# Substitutions in an antibody Fv against a PadR family regulator

The target is a PadR family transcriptional regulator from Candidatus Bathyarchaeota archaeon.

Target sequence: MKPELKPTVQERSLKAFLDLAILCALTDHPMTGYEINRLFLKKHRIFIGPSTIYSKLTSMERKGWIECIRNKAGRVYGLTEKGRKIAAKMADITREIQGFIRIMLKCRD

Starting Fv, numbered sequentially along each chain: VH: EVQLVESGGGLVQPGGSLRLSCAASGFTFSSYYMHWVRQAPGKGLEWVGLIRLDYGITIYDPKFQDRATISADNSKNTAYLQMNSLRAEDTAVYYCARGEATLMDYWGQGTLVTVSS VL: DIQMTQSPSSLSASVGDRVTITCRASRDISNRLNWYQQKPGKAPKVLIYYTDRLEEGVPSRFSGSGSGTDYTLTISSLQPEDFATYYCLQTDDSSQTFGQGTKVEIK

Structure prediction before any mutation:
Amino acid sequence: MKPELKPTVQERSLKAFLDLAILCALTDHPMTGYEINRLFLKKHRIFIGPSTIYSKLTSMERKGWIECIRNKAGRVYGLTEKGRKIAAKMADITREIQGFIRIMLKCRD
Amino acid sequence: EVQLVESGGGLVQPGGSLRLSCAASGFTFSSYYMHWVRQAPGKGLEWVGLIRLDYGITIYDPKFQDRATISADNSKNTAYLQMNSLRAEDTAVYYCARGEATLMDYWGQGTLVTVSS
Amino acid sequence: DIQMTQSPSSLSASVGDRVTITCRASRDISNRLNWYQQKPGKAPKVLIYYTDRLEEGVPSRFSGSGSGTDYTLTISSLQPEDFATYYCLQTDDSSQTFGQGTKVEIK
């Protein structure tokens, strides 16, 4: 366990909201699961195991947020219209998450 | 209200060409894929291909790859299917359908193409 | 190049019957399988996507199941409006393939 709390919080937060983070990643362009993993490593310096990424992608596909399209680069994931609508509300979703986290983690009351 | 109206069907000679139109309204055209699906009389459905309407990227069933062209004019909210070198077995009702790449959620009523002498 | 085989090609059933239609893919399609309904003279409409996800507005008597190469559409209690032809569609490959169809007729 690292003694510094900040890196642990960032990793736990990314994993807790991994579906939302994947939605955001896919707003720019479709990506493979490998490209999504590389993006998180480069942008956040957080490694998410391949099985965790693909498990999340599968659950998101079942929800209809994303779809898988095969091309020359392999299996590429992109947002559906439902996924784009959720991504468009991300500012509101973030506000709700922040509000609940403040309540949930409020000590001494 | 979503509407898709195919046109351009009719009688065509063997060896000839067809160009079908799919006029769309009631939704943001460029946000979707458009598929083409055909059905010979008394037969099942056959997927021809699709286009990603914002980028123009196309995918075809290999059976049609060498003689079909799917395109779109976003200024007219219209997708097109061009097929060349027609044969009698190309006689079918041709449908356009919008949706995601993997889900056709709204279909037109189809236009009949007859390939006969 | 995925082959999709539906069974049966046709069936006769009475209102209230449980109806089961199967599709078999020539390879594992990882649950990327949709079901469409087509009534005579009409365009198809989607019932189920991704094996078991019911499209909005579709009655709950329709359900889907399966995995790998074998998939099933079930109508738990057949209604008069359900007499139609049913098609599966695999979407795992870039080139999508319909099954040949299953005609459900009134007995």

All structures and outcomes here are computed rather than measured, and may not reflect real binding.

## Trial 1: heavy-chain A101V

The heavy-chain A101V variant shows far poorer predicted binding. In the starting design, this CDR-H3 alanine rests against target I69 while its backbone hydrogen-bonds to target E67. With valine, no reliable complex is predicted. A backbone this close to the target probably leaves little room for a branched side chain. The starting design remains the incumbent, the best design so far.

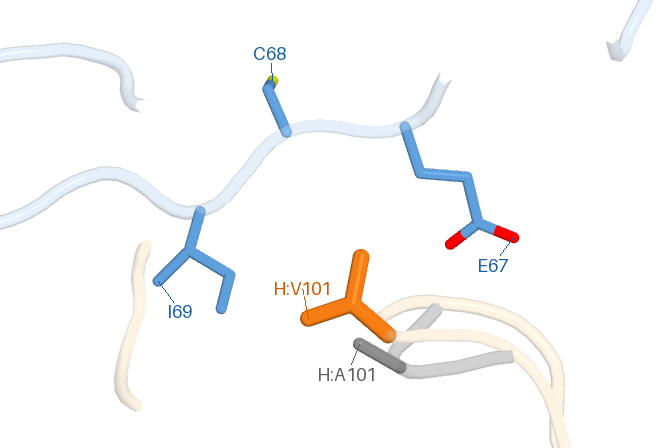
Heavy-chain A101V, with the old side chain gray, the new one orange, and target E67, C68 and I69 blue. Each close-up shows one of several predicted models, with close polar atoms joined by dashes; only those that persist from model to model count as bonds in the text.

## Trial 2: heavy-chain A101S and light-chain D93S

If heavy-chain A101S and light-chain D93S are made, the binder is expected to bind far worse. Serine brings a polar hydroxyl to where alanine meets hydrophobic target I69, while CDR-L3 loses an aspartate that grazes target R70. Either change could be costly, but the variant cannot be placed confidently and neither is tested alone. Both are dropped.

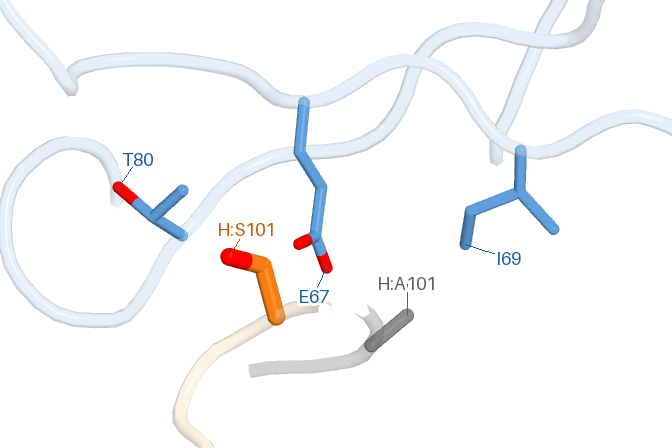
Heavy-chain A101S overlaid on the incumbent's pose, with target E67, I69 and T80.

## Trial 3: heavy-chain T102E

Binding is modelled for heavy-chain T102E, which hurts it greatly. This CDR-H3 threonine hydrogen-bonds to target E67 through both backbone and side chain. Glutamate replaces the hydroxyl with a negative charge facing another, which may explain why no convincing complex emerges. Threonine stays.

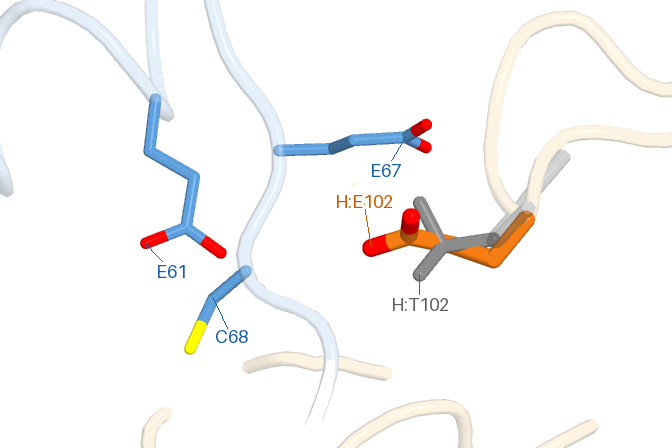
Heavy-chain T102E overlaid on the incumbent's pose, with target E61, E67 and C68.

## Trial 4: light-chain R32G and D52N

Bearing light-chain R32G and D52N, the binder is predicted to bind far less strongly. The CDR-L1 arginine forms a salt bridge with target E61 and lies against target C68, while the CDR-L2 aspartate pairs with target R62. The variant has no dependable pose. Removing both charge pairs plausibly outweighs any relief of repulsion between light-chain R32 and target R75. Neither substitution is kept.

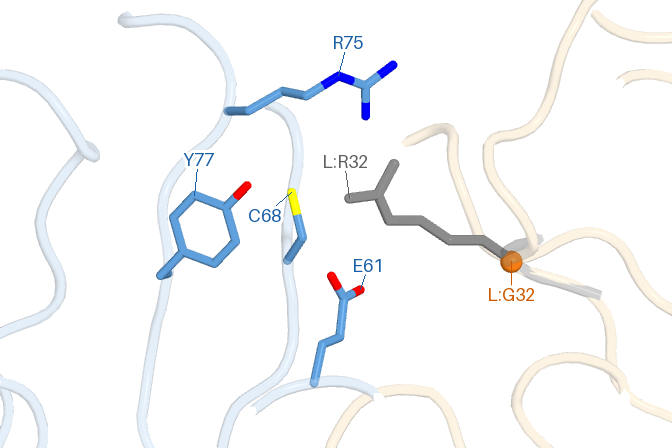
Light-chain R32G overlaid on the incumbent's pose, with target E61, C68, R75 and Y77.

## Trial 5: light-chain N31K and S95P

The variant with light-chain N31K and S95P shows better predicted binding. Neither position, in CDR-L1 and CDR-L3 respectively, holds a consistent target contact before or after. Elsewhere, heavy-chain R52 leaves the like-charged target R84 and settles against target P30, although heavy-chain E100 and D105 now sit near the like-charged target E81.

These mixed changes do not clearly explain the gain. Proline may stiffen its loop, but neither substitution can be credited alone. Both enter the new incumbent.

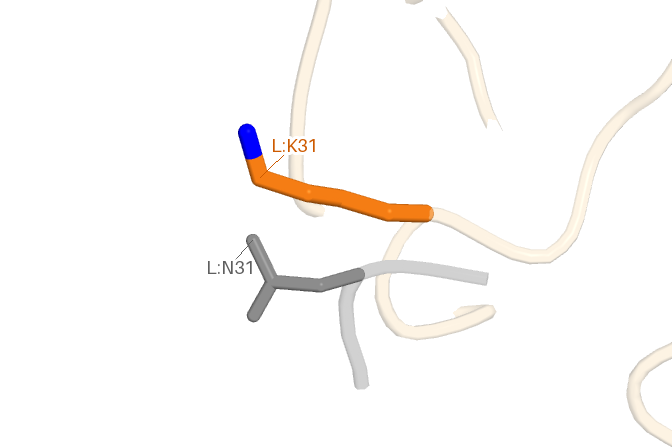
Light-chain N31K, with no target residue close enough to draw.

## Trial 6: heavy-chain E100N and A101V

With heavy-chain E100N and A101V, the binder is expected to bind far worse. Heavy-chain E100 touches target T80 and hydrogen-bonds to the backbone of target E81, despite lying near the negative charges of target E67 and E81. Asparagine would remove that repulsion, yet no reliable complex results. Valine alone is already damaging in trial 1, so this says little about asparagine. The incumbent stands.

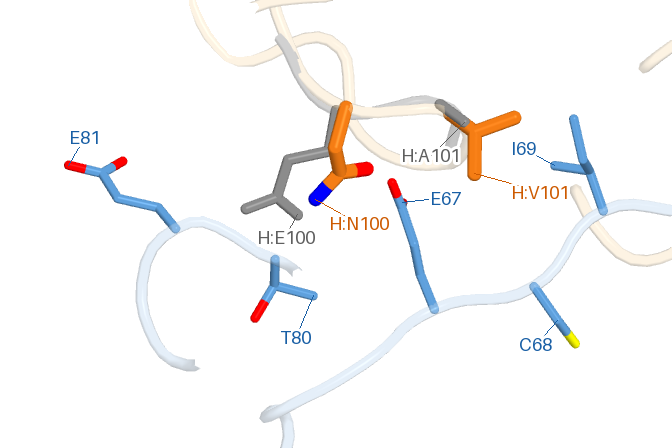
Heavy-chain E100N and A101V overlaid on the incumbent's pose, with target E67, C68, I69, T80 and E81.

## Trial 7: light-chain S94N

Binding is modelled for light-chain S94N, which neither helps nor hurts appreciably. The CDR-L3 serine only brushes target R70, whereas asparagine hydrogen-bonds to its backbone. Meanwhile, light-chain R27 comes near target R75, another positive charge. That repulsion, or the cost of stripping water from the amide, may cancel the new bond. Serine stays.

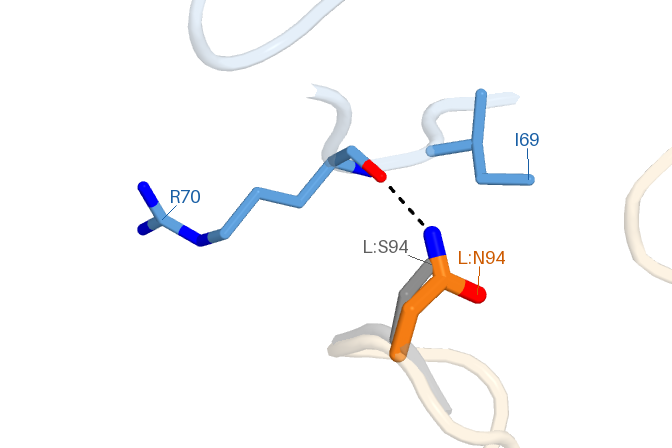
Light-chain S94N beside target I69 and R70.

## Trial 8: heavy-chain A101T

Bearing heavy-chain A101T, the binder is predicted to bind far less strongly. Alanine's fit against target E67 and I69 gives way to an uncertain pose. Threonine branches like valine and carries a hydroxyl like serine. All three are larger than alanine, so a tight space is the simplest inference. Alanine is retained.

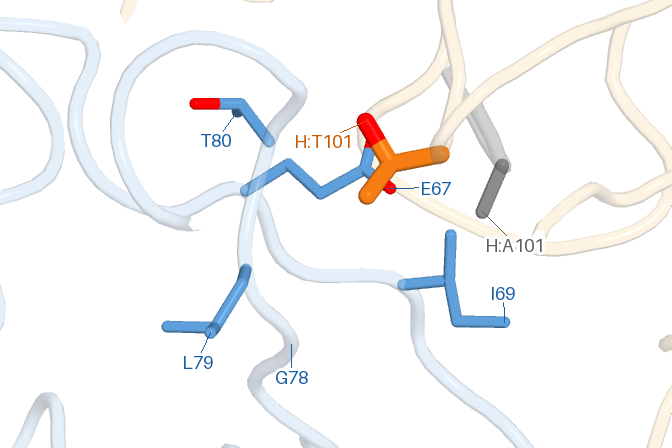
Heavy-chain A101T overlaid on the incumbent's pose, with target E67, I69, G78, L79 and T80.

## Trial 9: light-chain D92E

The light-chain D92E variant shows poorer predicted binding. This CDR-L3 aspartate holds target R75 through a salt bridge and a backbone hydrogen bond. Glutamate, one carbon longer, bridges to both target R70 and R75 but loses the backbone bond. Close backbone contact seems to matter more here than an added charge pair, and the incumbent is unchanged.

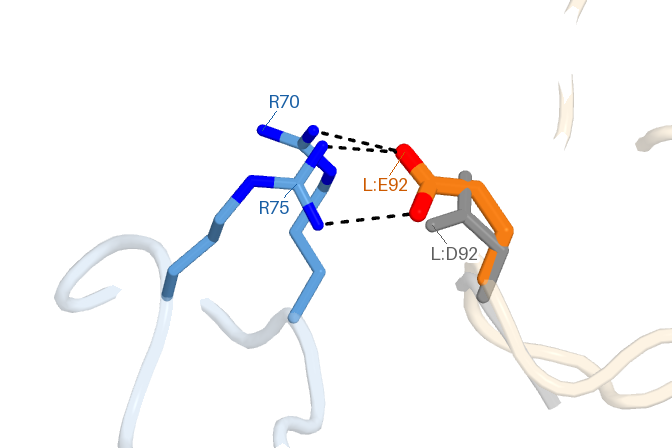
Light-chain D92E beside target R70 and R75.

## Trial 10: heavy-chain T58I

If heavy-chain T58I is made, the binder is expected to bind far better. Neither side chain makes a lasting target contact, but its CDR-H2 neighbours change. Heavy-chain Y55 now lies against target P30, while heavy-chain R52 gives up that contact and returns near target R84.

Isoleucine may act indirectly, shaping the loop so that the tyrosine ring meets the proline, generally a favorable pairing. The variant becomes the incumbent, carrying light-chain N31K and S95P with it.

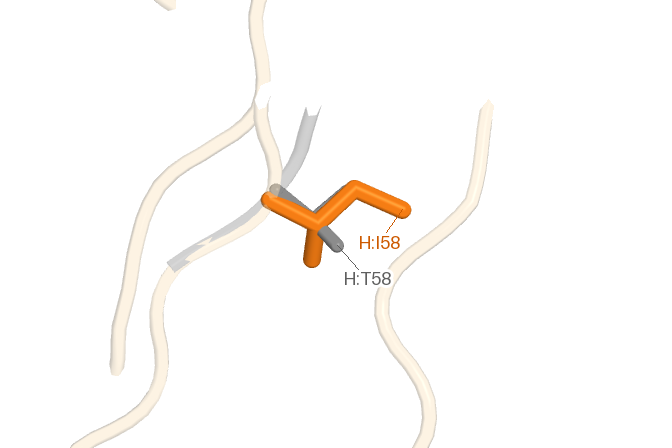
Heavy-chain T58I, with no target residue near enough to show.

## Trial 11: heavy-chain T102S and light-chain D93E

Binding is modelled for heavy-chain T102S with light-chain D93E, and the pair hurts it. Serine keeps threonine's hydrogen bonds to target E67 but, lacking the methyl group, loses the packing. Light-chain D93 by now lies against target R70 and forms a salt bridge with it, whereas glutamate hardly touches it.

Light-chain D92 also loses its backbone bond to target R75. A new contact between heavy-chain Y55 and target D28 apparently cannot offset these losses, and both substitutions are discarded.

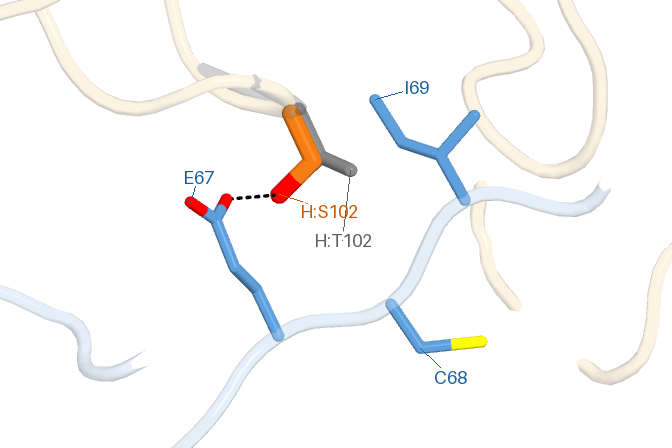
Heavy-chain T102S beside target E67, C68 and I69.

## Trial 12: heavy-chain Y55H and light-chain Y50D

Bearing heavy-chain Y55H and light-chain Y50D, the binder is predicted to bind far less strongly. The heavy-chain tyrosine covers target H29 and P30 and hydrogen-bonds to target R84. The light-chain tyrosine, in CDR-L2, rests on target E61 and R62.

Histidine has less reach, and aspartate trades a broad ring for a negative charge near target E61. Either could explain the absence of a trustworthy pose. Both tyrosines stay.

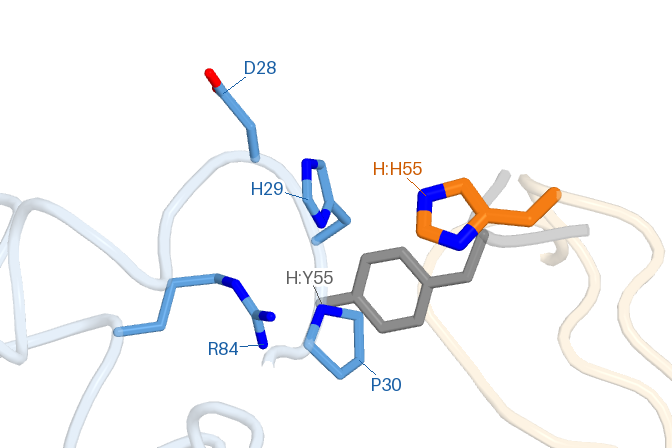
Heavy-chain Y55H overlaid on the incumbent's pose, with target D28, H29, P30 and R84.

## Trial 13: heavy-chain Y33I and R52Y

The variant with heavy-chain Y33I and R52Y shows far poorer predicted binding. The CDR-H1 tyrosine skims target P30 and E67, and isoleucine skims only the latter. At heavy-chain position 52, tyrosine replaces arginine's repulsion of target R84 with hydrogen bonds to that residue and to the backbone of target L79.

The whole binder also shifts. Heavy-chain Y32 meets target E81, heavy-chain D54 forms a salt bridge with target R84, and light-chain R27 moves away from target R70. However, heavy-chain T102 loses its side-chain bond to target E67. The attractive new contacts may come at the expense of how CDR-H3 sits. The incumbent holds.

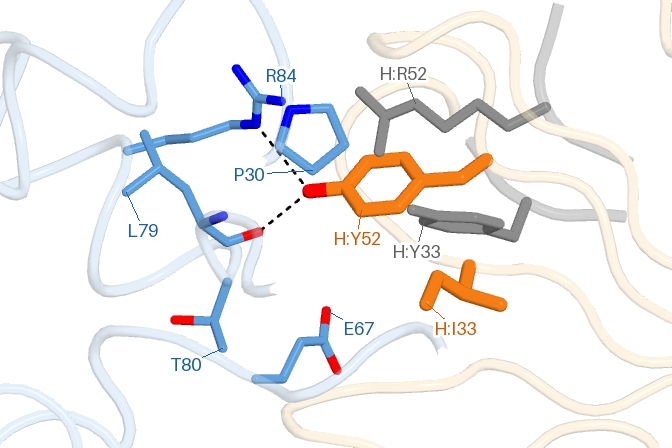
Heavy-chain R52Y and Y33I with target P30, E67, L79, T80 and R84.

## Trial 14: light-chain R53N and D93P

If light-chain R53N and D93P are made, the binder is expected to bind far worse. Asparagine preserves the CDR-L2 arginine's hydrogen bond to the backbone of target R62. Proline gives up aspartate's packing and salt bridge with target R70 and merely grazes target N71. Light-chain D92 gains a bond to target N71 but loses its backbone bond to target R75.

This suggests a disturbed CDR-L3, although the substitutions' effects cannot be separated. Neither is carried forward.

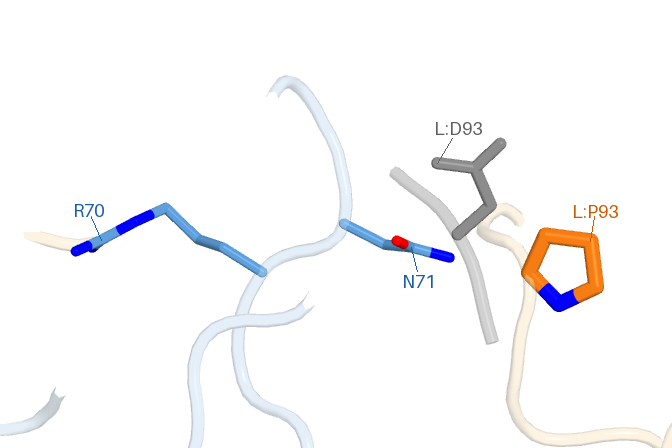
Light-chain D93P beside target R70 and N71.

## Trial 15: heavy-chain R52T and light-chain R53F

Binding is modelled for heavy-chain R52T with light-chain R53F, and the pair hurts it greatly. Threonine removes a positive charge near target R84, while phenylalanine's side chain cannot reproduce arginine's hydrogen bond to the backbone of target R62. Without a credible pose for the variant, the cause stays unresolved. Both arginines remain.

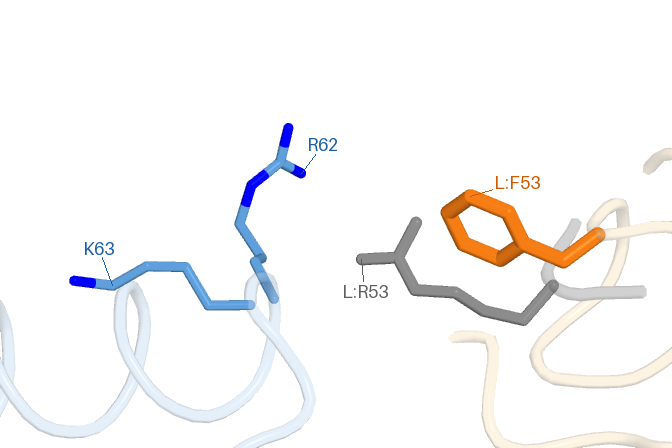
Light-chain R53F beside target R62 and K63.

## Trial 16: light-chain D92E

Bearing light-chain D92E, now alongside heavy-chain T58I, the binder is predicted to bind less strongly. Glutamate keeps the salt bridge with target R75 but again loses the backbone hydrogen bond, this time without bridging to target R70. The agreement with trial 9 supports the inference that the shorter acid fits better. Aspartate stays.

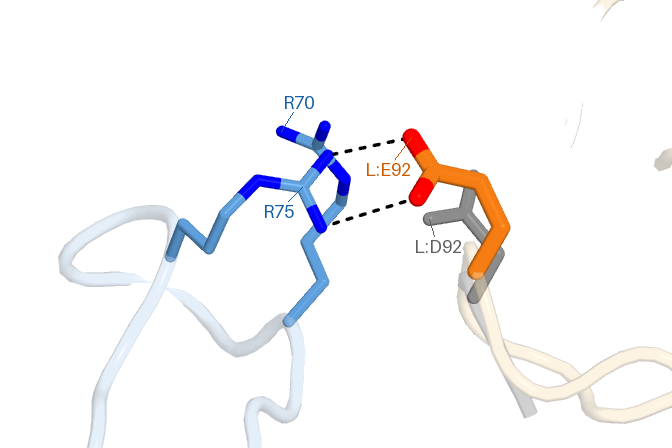
Light-chain D92E with target R70 and R75.

## The resulting design

The overall best is the incumbent from trial 10, with heavy-chain T58I and light-chain N31K and S95P. Its interface is modelled confidently, and it is predicted to bind far better than the starting design.

Final sequence: VH: EVQLVESGGGLVQPGGSLRLSCAASGFTFSSYYMHWVRQAPGKGLEWVGLIRLDYGIIIYDPKFQDRATISADNSKNTAYLQMNSLRAEDTAVYYCARGEATLMDYWGQGTLVTVSS VL: DIQMTQSPSSLSASVGDRVTITCRASRDISKRLNWYQQKPGKAPKVLIYYTDRLEEGVPSRFSGSGSGTDYTLTISSLQPEDFATYYCLQTDDSPQTFGQGTKVEIK

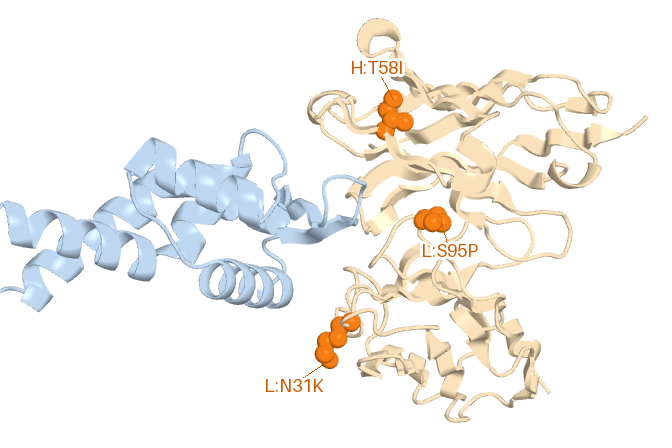
The whole final complex, with the target pale blue, the binder pale orange, and side chains that differ from the start as orange spheres.

## What this target wants from a binder

Along the target strand containing E67 and I69, the predictions favor a compact CDR-H3: alanine at heavy-chain 101 for a close fit, and threonine at heavy-chain 102 for hydrogen bonding and packing.

Around it, they favor complementary charges, with light-chain R32 facing target E61 and the short acids at light-chain 92 and 93 facing target R75 and R70. Tyrosines supply broad surfaces, heavy-chain Y55 on target H29 and P30 and light-chain Y50 on target E61 and R62. Light-chain 53 offers a hydrogen-bond donor to the backbone of target R62. Among these surrounding positions, only light-chain 92 is tested alone, so the others are less certain.

The predicted gains come from positions without steady target contact, which favors keeping heavy-chain I58 and the light-chain K31 and P95 pair. The predictions argue against larger side chains at heavy-chain 101, an acid at heavy-chain 102, a longer acid at light-chain 92, and new contacts that displace the existing hydrogen bonds to target E67 and R75.